Scientist: The target is a DUF3509 domain-containing protein: MSIQHRTQDAIRTLTAAFAPFDCLIQATRKGNFSFTIVDQHGVACHSERLYPEQYDDSGKMEEVINRVRKKTLAA

The starting nanobody is: EVQLVESGGGLVQPGGSLTLSCAASGFTSNDYVVAWYRQAPGKKRELVAFISDSGFTFYMDSVKGRFTISRDNAKNSVYLQMNSLRAEDTAVYYCAALGSSRPSLSWGQGTLVTVSS

This is the structural model for those sequences.
């Protein structure tokens, strides 16, 4: 799969993982991008840059999702 | 138009098993992520598991080792195999999907799972 395809899959994955919070994507550049999780009140709860070495590795992607969910959805 | 139809819910005893299905239609390609969420009475809807179009699977700790998500792209279907069911798994289970042609999640109508002796 192309890097563009894998990047779009990663973006869709994050969006699904943090519903009903919004996941805003910024500064996409050759497979890396920033994502911001926004709560139901419109408050940015977390911002982070994600790279192919993270989302192409299921263990690293799982770690990112778990860590950010504990920070944003447990609060 | 994207449509999701859940099936397979029912009444089962603790320790039992069920398989939920989510049939997806209206996607132009297999570029979609499918997630299972559940909502118990009086609680907010929570993520259970998801599977990406590349096959990456993710499970919440509460179900890891007991539930398995899988997809059959030829049938545009996603399955949730639920084993070792417990009373706390009682909920309406929803599938949700996000594809390249849609900016937001599409939701199914839900299927009820009741775990009771």
């Amino acid at each position: 799969m192309s890097i563009q395809h894998r990047t779009q899959d990663a973006i869709r994955t994050l969006t699904a993982a943090f519903a009903p919070f919004d996941c805003l994507i910024q500064a996409t550049r050759k497979g890396n991008f920033s994502f911001t999780i926004v709560d139901q009140h419109g408050v940015a709860c977390h911002s982070e840059r994600l790279y192919p070495e993270q989302y192409d590795d299921s263990g690293k992607m799982e770690e990112v999702i778990n860590r950010v969910r504990k920070k944003t959805l447990a609060a | 138009e994207v449509q999701l139809v859940e099936s397979g819910g029912g009444l089962v005893q603790p320790g039992g098993s069920l398989t939920l299905s989510c049939a997806a239609s209206g996607f132009t390609s297999n570029d979609y992520v499918v997630a299972w969420y559940r909502q118990a009475p009086g609680k907010k809807r929570e993520l259970v598991a998801f599977i990406s179009d590349s096959g990456f699977t993710f499970y919440m700790d509460s179900v890891k080792g007991r539930f398995t998500i899988s997809r059959d792209n030829a049938k545009n279907s996603v399955y949730l195999q639920m084993n070792s069911l417990r009373a706390e798994d009682t909920a309406v289970y929803y599938c949700a999907a996000l594809g390249s042609s849609r900016p937001s999640l599409s939701w199914g109508q839900g299927t009820l799972v009741t775990v009771s002796s």

Where do they meet?

Colleague: On a mostly helical target surface, including Asp9, Arg12, Thr13, Ala16 and Ala17 in one stretch and Glu62, Ile65, Asn66 and Arg69 in another. The binder uses both CDR loops and framework. Numbering is sequential along each chain. All structures and outcomes here are computed, not measured, and may be mistaken.

Scientist: Binder Asp53, in CDR2, touches target Asp9 and forms a salt bridge with target Arg12. Is binding lost with Asp53 to Gly?

Colleague: No, predicted binding improves, and this design becomes the reference, the best so far, on which substitutions are made. Gly53 keeps the backbone hydrogen bond to target Asp9, the pose shifts, and binder Asp31 now pairs with target Arg12. Separating two negative charges probably helps.

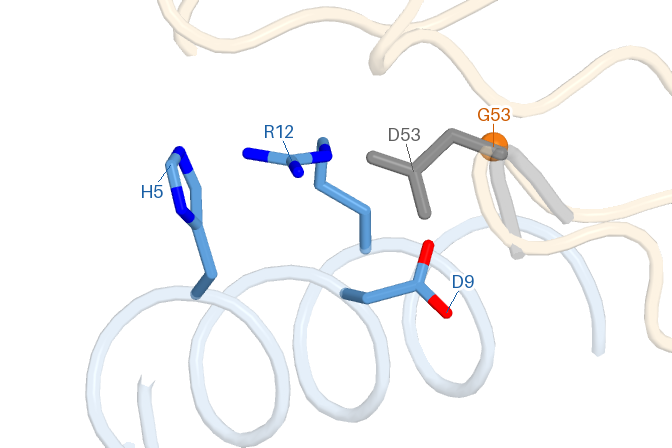
Asp53 to Gly near target His5, Asp9 and Arg12, with the old side chain gray, the new residue orange and target residues blue. Only one of the repeated predictions is pictured each time, with dashes for its possible hydrogen bonds; a bond that most other predictions lack is treated as absent in the text.

Scientist: Binder Phe58 rests against target Glu62, Ile65 and Asn66. How does Phe58 to Tyr compare with the reference?

Colleague: It probably matches it, so Phe58 stays. Tyrosine keeps those contacts, reaches target Arg69 and hydrogen-bonds to target Asn66. Losses elsewhere, including binder Ser52's bond to target Asp9, may offset the gains.

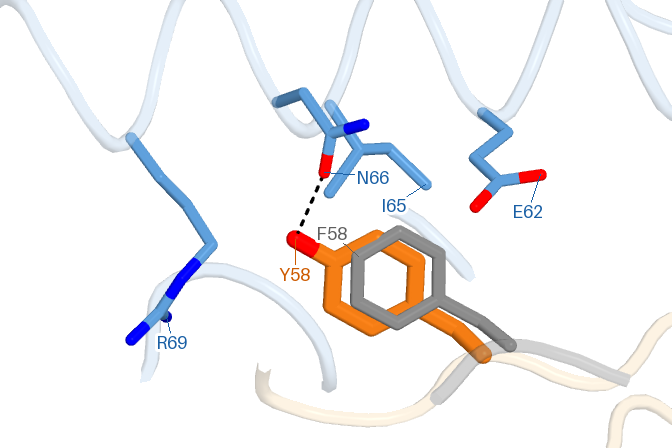
Phe58 to Tyr beside target Glu62, Ile65, Asn66 and Arg69.

Scientist: Binder Val33, in CDR1, contacts target Arg12 and Ala16, while Gly99, in CDR3, grazes that arginine. How do Val33 to Asp and Gly99 to Arg alter the interaction?

Colleague: The predicted interaction is greatly diminished. The pose shifts, and although Asp33 forms a salt bridge with target Arg12, binder Asp31 loses its backbone bond there. Arg99 finds no stable partner. Either substitution could be responsible.

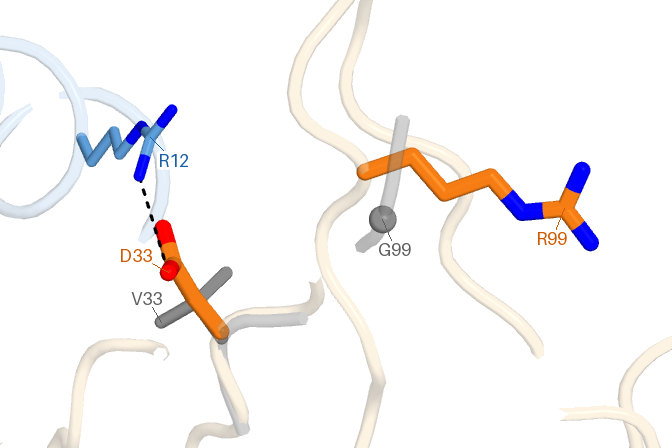
Val33 to Asp and Gly99 to Arg near target Arg12, with the old binder overlaid on the new pose.

Scientist: Binder Ser100, like Gly99, only brushes target Arg12. True or false: Gly99 to Gln with Ser100 to Ile weakens binding.

Colleague: True, it is predicted to become much weaker. In a shifted pose, both residues skim target Gln26. Binder Asp31 loses its salt bridge, and binder Tyr37 its hydrogen bond to the backbone of target Ala16. The loop may not accommodate the added bulk.

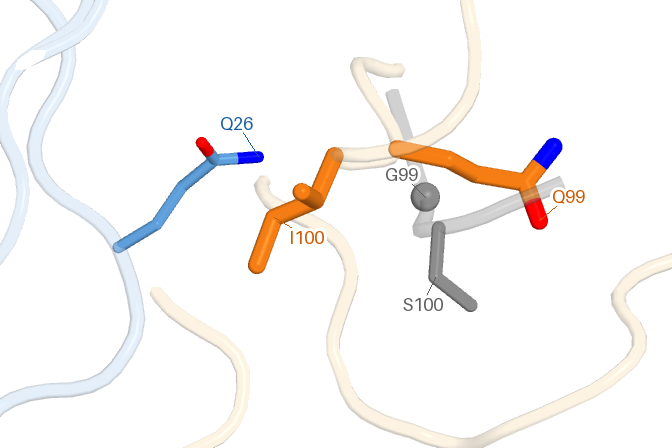
Gly99 to Gln and Ser100 to Ile near target Gln26, with the old binder overlaid on the new pose.

Scientist: Take binder Val33 to Glu with Ser100 to Asp, at two positions near target Arg12. Is that stronger or weaker than the reference?

Colleague: Far weaker, by prediction. No reliable pose emerges, so contacts cannot explain it. Adding acids near an arginine does not seem sufficient for a good fit.

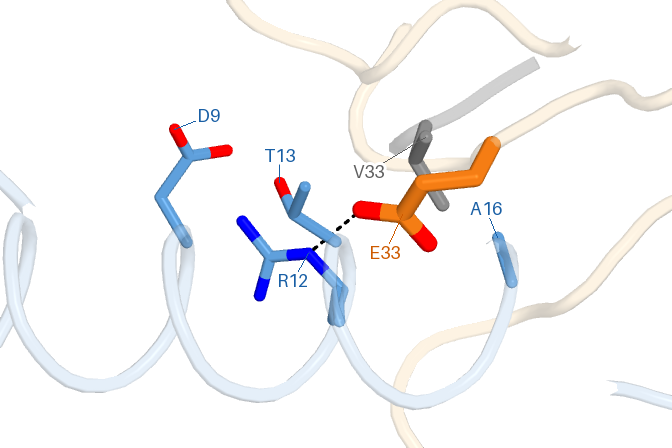
Val33 to Glu with target Asp9, Arg12, Thr13 and Ala16.

Scientist: Binder Leu98 lies against target Arg12 and Thr15, and binder Phe58 covers the patch around target Ile65. Is binding lost with Phe58 to Arg and Leu98 to Asp?

Colleague: Yes, predicted binding declines sharply, and the binder cannot be placed with confidence. Swapping two hydrophobic side chains for charged ones plausibly removes useful packing, though their separate costs are unknown.

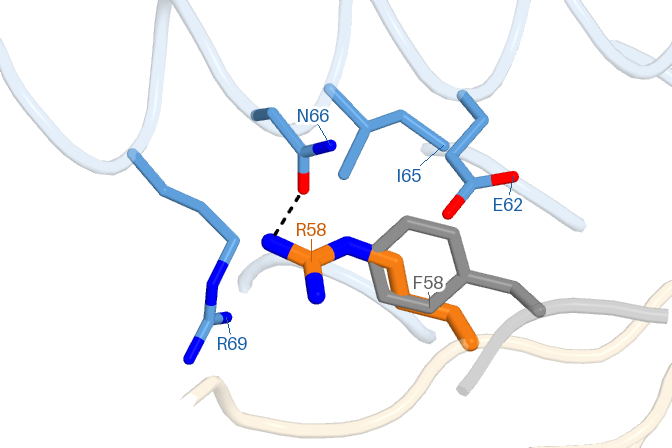
Phe58 to Arg with target Glu62, Ile65, Asn66 and Arg69.

Scientist: Binder Arg102 and Pro103, in CDR3, make no lasting target contact. Evaluate Arg102 to Gly with Pro103 to Thr.

Colleague: This design probably outperforms the reference by a wide margin, and replaces it. Neither new residue holds on to the target, so contacts do not explain the gain. Perhaps the loop adopts its bound shape more easily, but neither substitution can be credited alone.

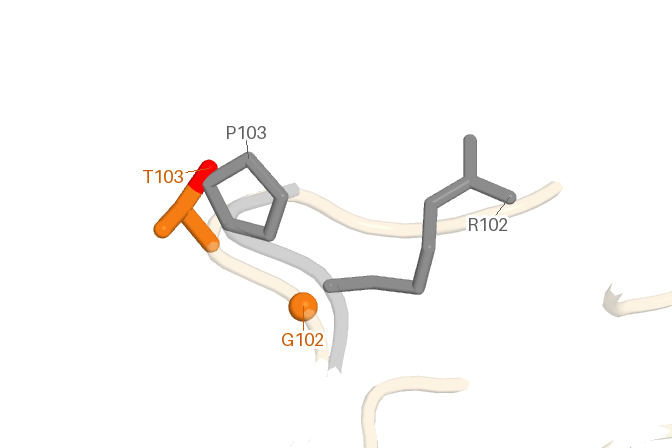
Arg102 to Gly and Pro103 to Thr, with no target residue near enough to draw.

Scientist: Binder Gly99 still grazes target Arg12. How does Gly99 to Gln alone alter the interaction?

Colleague: It is greatly diminished in the prediction. Gln99 also scarcely meets that arginine, while in the binder's framework Tyr37 loses its hydrogen bond and packing with target Ala19, and Leu47 loses target Arg69. A side chain here may disturb how the framework sits.

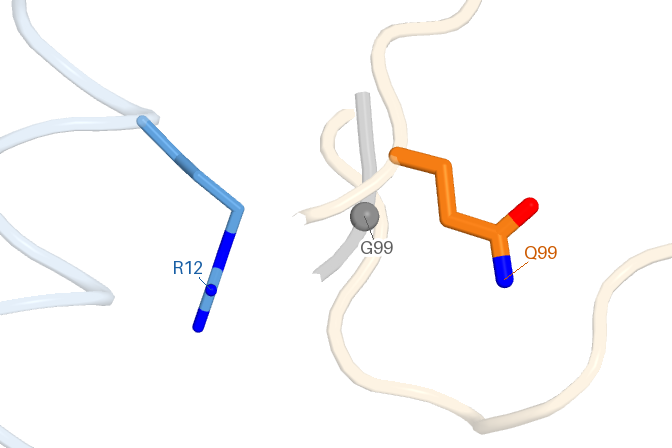
Gly99 to Gln beside target Arg12.

Scientist: Binder Asp31 holds target Arg12 through a salt bridge and a backbone hydrogen bond, with binder Gly99 near the same arginine. True or false: Asp31 to Glu with Gly99 to Ser weakens binding.

Colleague: True, computed binding is much weaker. Glu31 keeps both interactions, but the same framework contacts disappear as with Gln99. That suggests even serine is too much at position 99, although this pair does not isolate it.

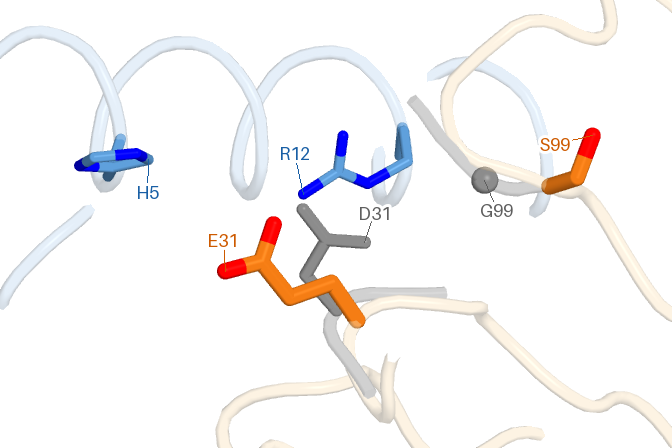
Asp31 to Glu and Gly99 to Ser near target His5 and Arg12.

Scientist: Binder Ser52 now lightly touches target Asp9 and Thr13. Is Ser52 to Tyr, together with Asp31 to Gln at that salt bridge, stronger or weaker?

Colleague: It is expected to be much weaker. There is no dependable pose to inspect. Glutamine lacks the charge for a salt bridge, and tyrosine may crowd the target helix.

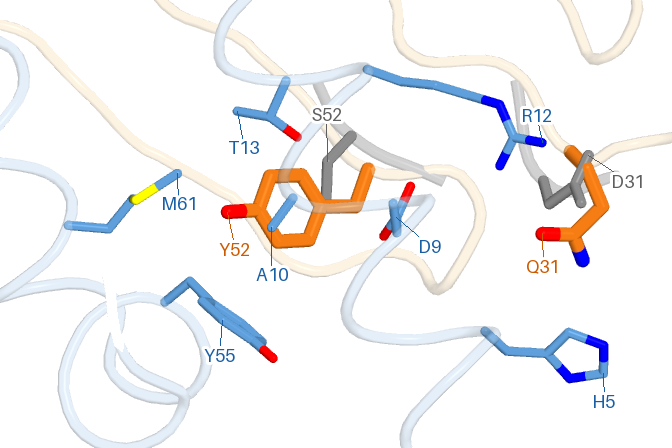
Ser52 to Tyr and Asp31 to Gln amid target residues including Asp9, Arg12 and Thr13.

Scientist: Binder Leu105, in CDR3, sits against target Ala16. Is binding lost with Leu105 to Asn?

Colleague: Yes, modelled binding falls steeply. Asn105 makes no persistent contact, and binder Tyr37 loses its hydrogen bonds to the target backbone at Ala16 and Ala19. Leucine probably covers the alanine's methyl group and supports this region as a polar amide cannot.

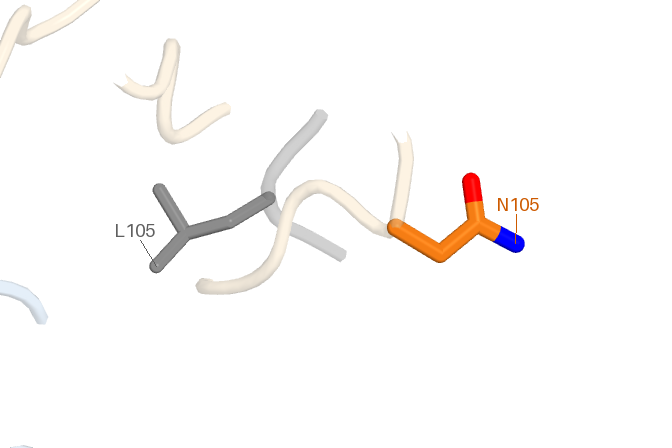
Leu105 to Asn, with the old binder overlaid on the new pose and no target residue near enough to draw.

Scientist: How does binder Gly99 to Leu, at that glancing contact with target Arg12, compare with the reference?

Colleague: It probably underperforms it by far. Leucine hardly engages the arginine, and binder Tyr37 again loses both bonds to the target backbone. With polar and hydrophobic replacements both disfavored, glycine's small size or backbone freedom seems to matter.

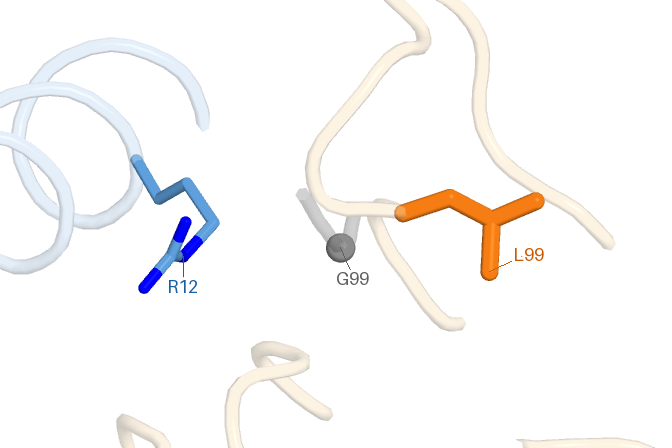
Gly99 to Leu beside target Arg12.

Scientist: In the binder's CDR2, Phe50 contacts target Thr13, Ala17 and Ile65, and Ser54 hydrogen-bonds to target Asp9. How do Phe50 to Leu and Ser54 to Met alter the interaction?

Colleague: The predicted interaction is greatly enhanced, making this the reference. Leu50 fits against target Thr13, Ala16 and Ala17. Met54 lies along target Met1, His5, Arg6 and Asp9, with a backbone bond to that aspartate, and binder Ser52 regains its own bond there. Better packing at either position could account for it.

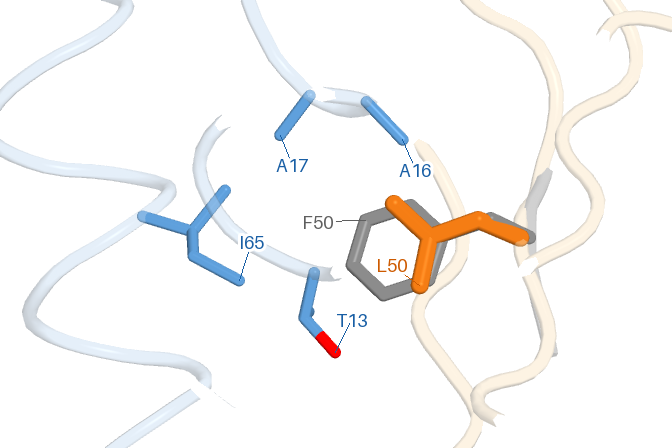
Phe50 to Leu with target Thr13, Ala16, Ala17 and Ile65.

Scientist: True or false: changing binder Met54 to Ser, where it lies along the target's N-terminal stretch, weakens binding.

Colleague: False; predicted binding barely shifts, and the reference keeps Met54. Serine gives up that packing but hydrogen-bonds to target Asp9. This points to Leu50 as the main source of the preceding gain, perhaps because it fits the target's alanines better than a rigid ring.

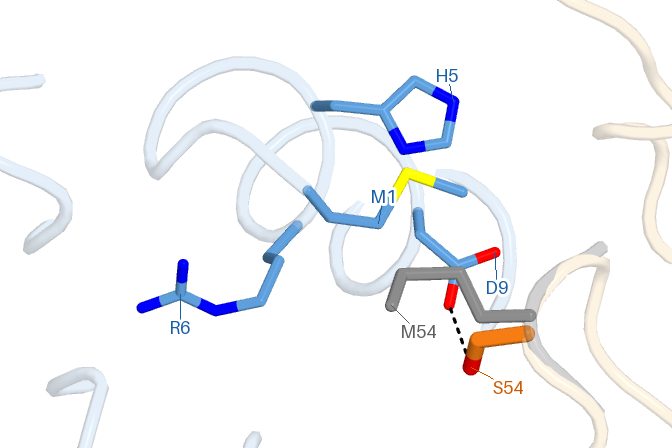
Met54 to Ser near target Met1, His5, Arg6 and Asp9.

Scientist: Binder Leu50 covers those alanines, and Met54 that N-terminal stretch. Does Leu50 to Trp with Met54 to Tyr give a stronger or weaker binder?

Colleague: A much weaker one, as modelled. The pose is different: Trp50 meets target Ile11, Leu24 and Ile25 and bonds to the backbone of target Cys23, while Tyr54 skims target Ala27 and Thr28. One or both rings may be too bulky for the previous arrangement.

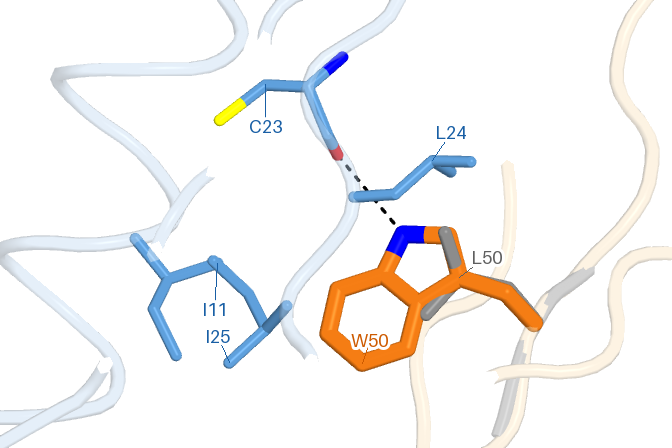
Leu50 to Trp near target Ile11, Cys23, Leu24 and Ile25, with the old binder overlaid on the new pose.

Scientist: Binder Phe58 still contacts target Glu62, Ile65 and Asn66, and binder Leu98 meets target Arg12 and Thr15. Is binding lost with Phe58 to Val and Leu98 to Gln?

Colleague: Yes, it is predicted to decline. Val58 no longer reaches target Asn66, and Gln98 trades its packing for a hydrogen bond to target Thr15. Reduced hydrophobic coverage at either position is a likely cause.

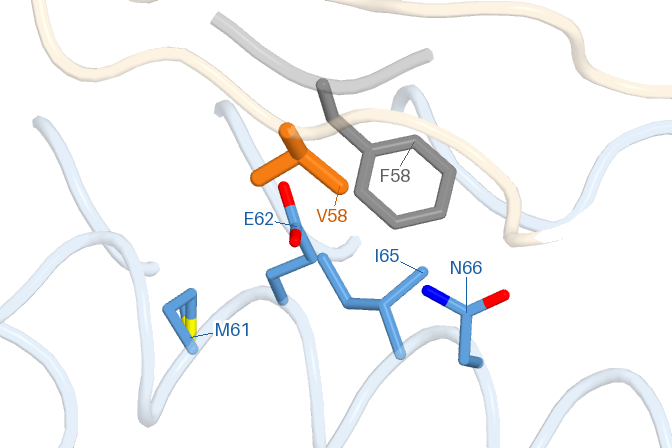
Phe58 to Val with target Met61, Glu62, Ile65 and Asn66.

Scientist: Which design is best overall?

Colleague: The one carrying Phe50 to Leu, Asp53 to Gly, Ser54 to Met, Arg102 to Gly and Pro103 to Thr. It is predicted to bind far better than the start, with a confidently modelled interface.

Its sequence is: EVQLVESGGGLVQPGGSLTLSCAASGFTSNDYVVAWYRQAPGKKRELVALISGMGFTFYMDSVKGRFTISRDNAKNSVYLQMNSLRAEDTAVYYCAALGSSGTSLSWGQGTLVTVSS

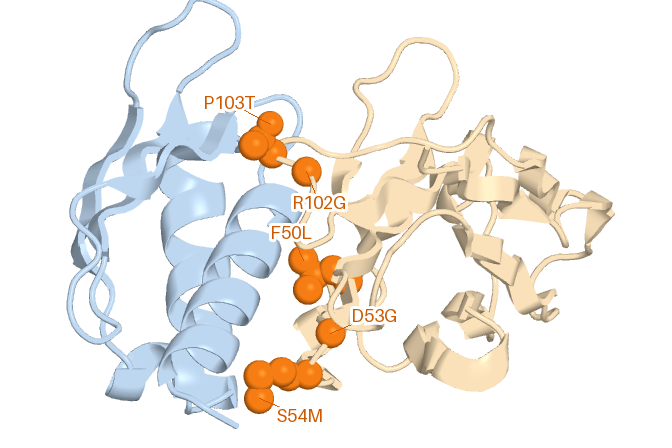
The final complex, with the target pale blue, the binder pale orange and side chains that differ from the start as orange spheres.

Scientist: What does this target want from a binder?

Colleague: The predictions favor aliphatic cover for target Ala16 and Ala17, from binder Leu50 and Leu105, with binder Tyr37 bonding to the nearby target backbone. Around target Arg12, they favor keeping the binder's acidic Asp31 and hydrophobic Val33 and Leu98. Binder Phe56 and Phe58 cover target Ile65, with tyrosine equally acceptable at 58. Near target Asp9, they favor binder Gly53 over an acid and retain a small Ser52, while position 54 takes serine or methionine.

In the binder's CDR3, they favor Gly99 and the Gly102 and Thr103 pair, despite little direct contact. They argue against a side chain at 99 or a polar amide at 105. Less certainly, because those substitutions come in pairs, they disfavor acids at 33, polar residues at 98, loss of the ring at 58, and very bulky rings at 50 or 52.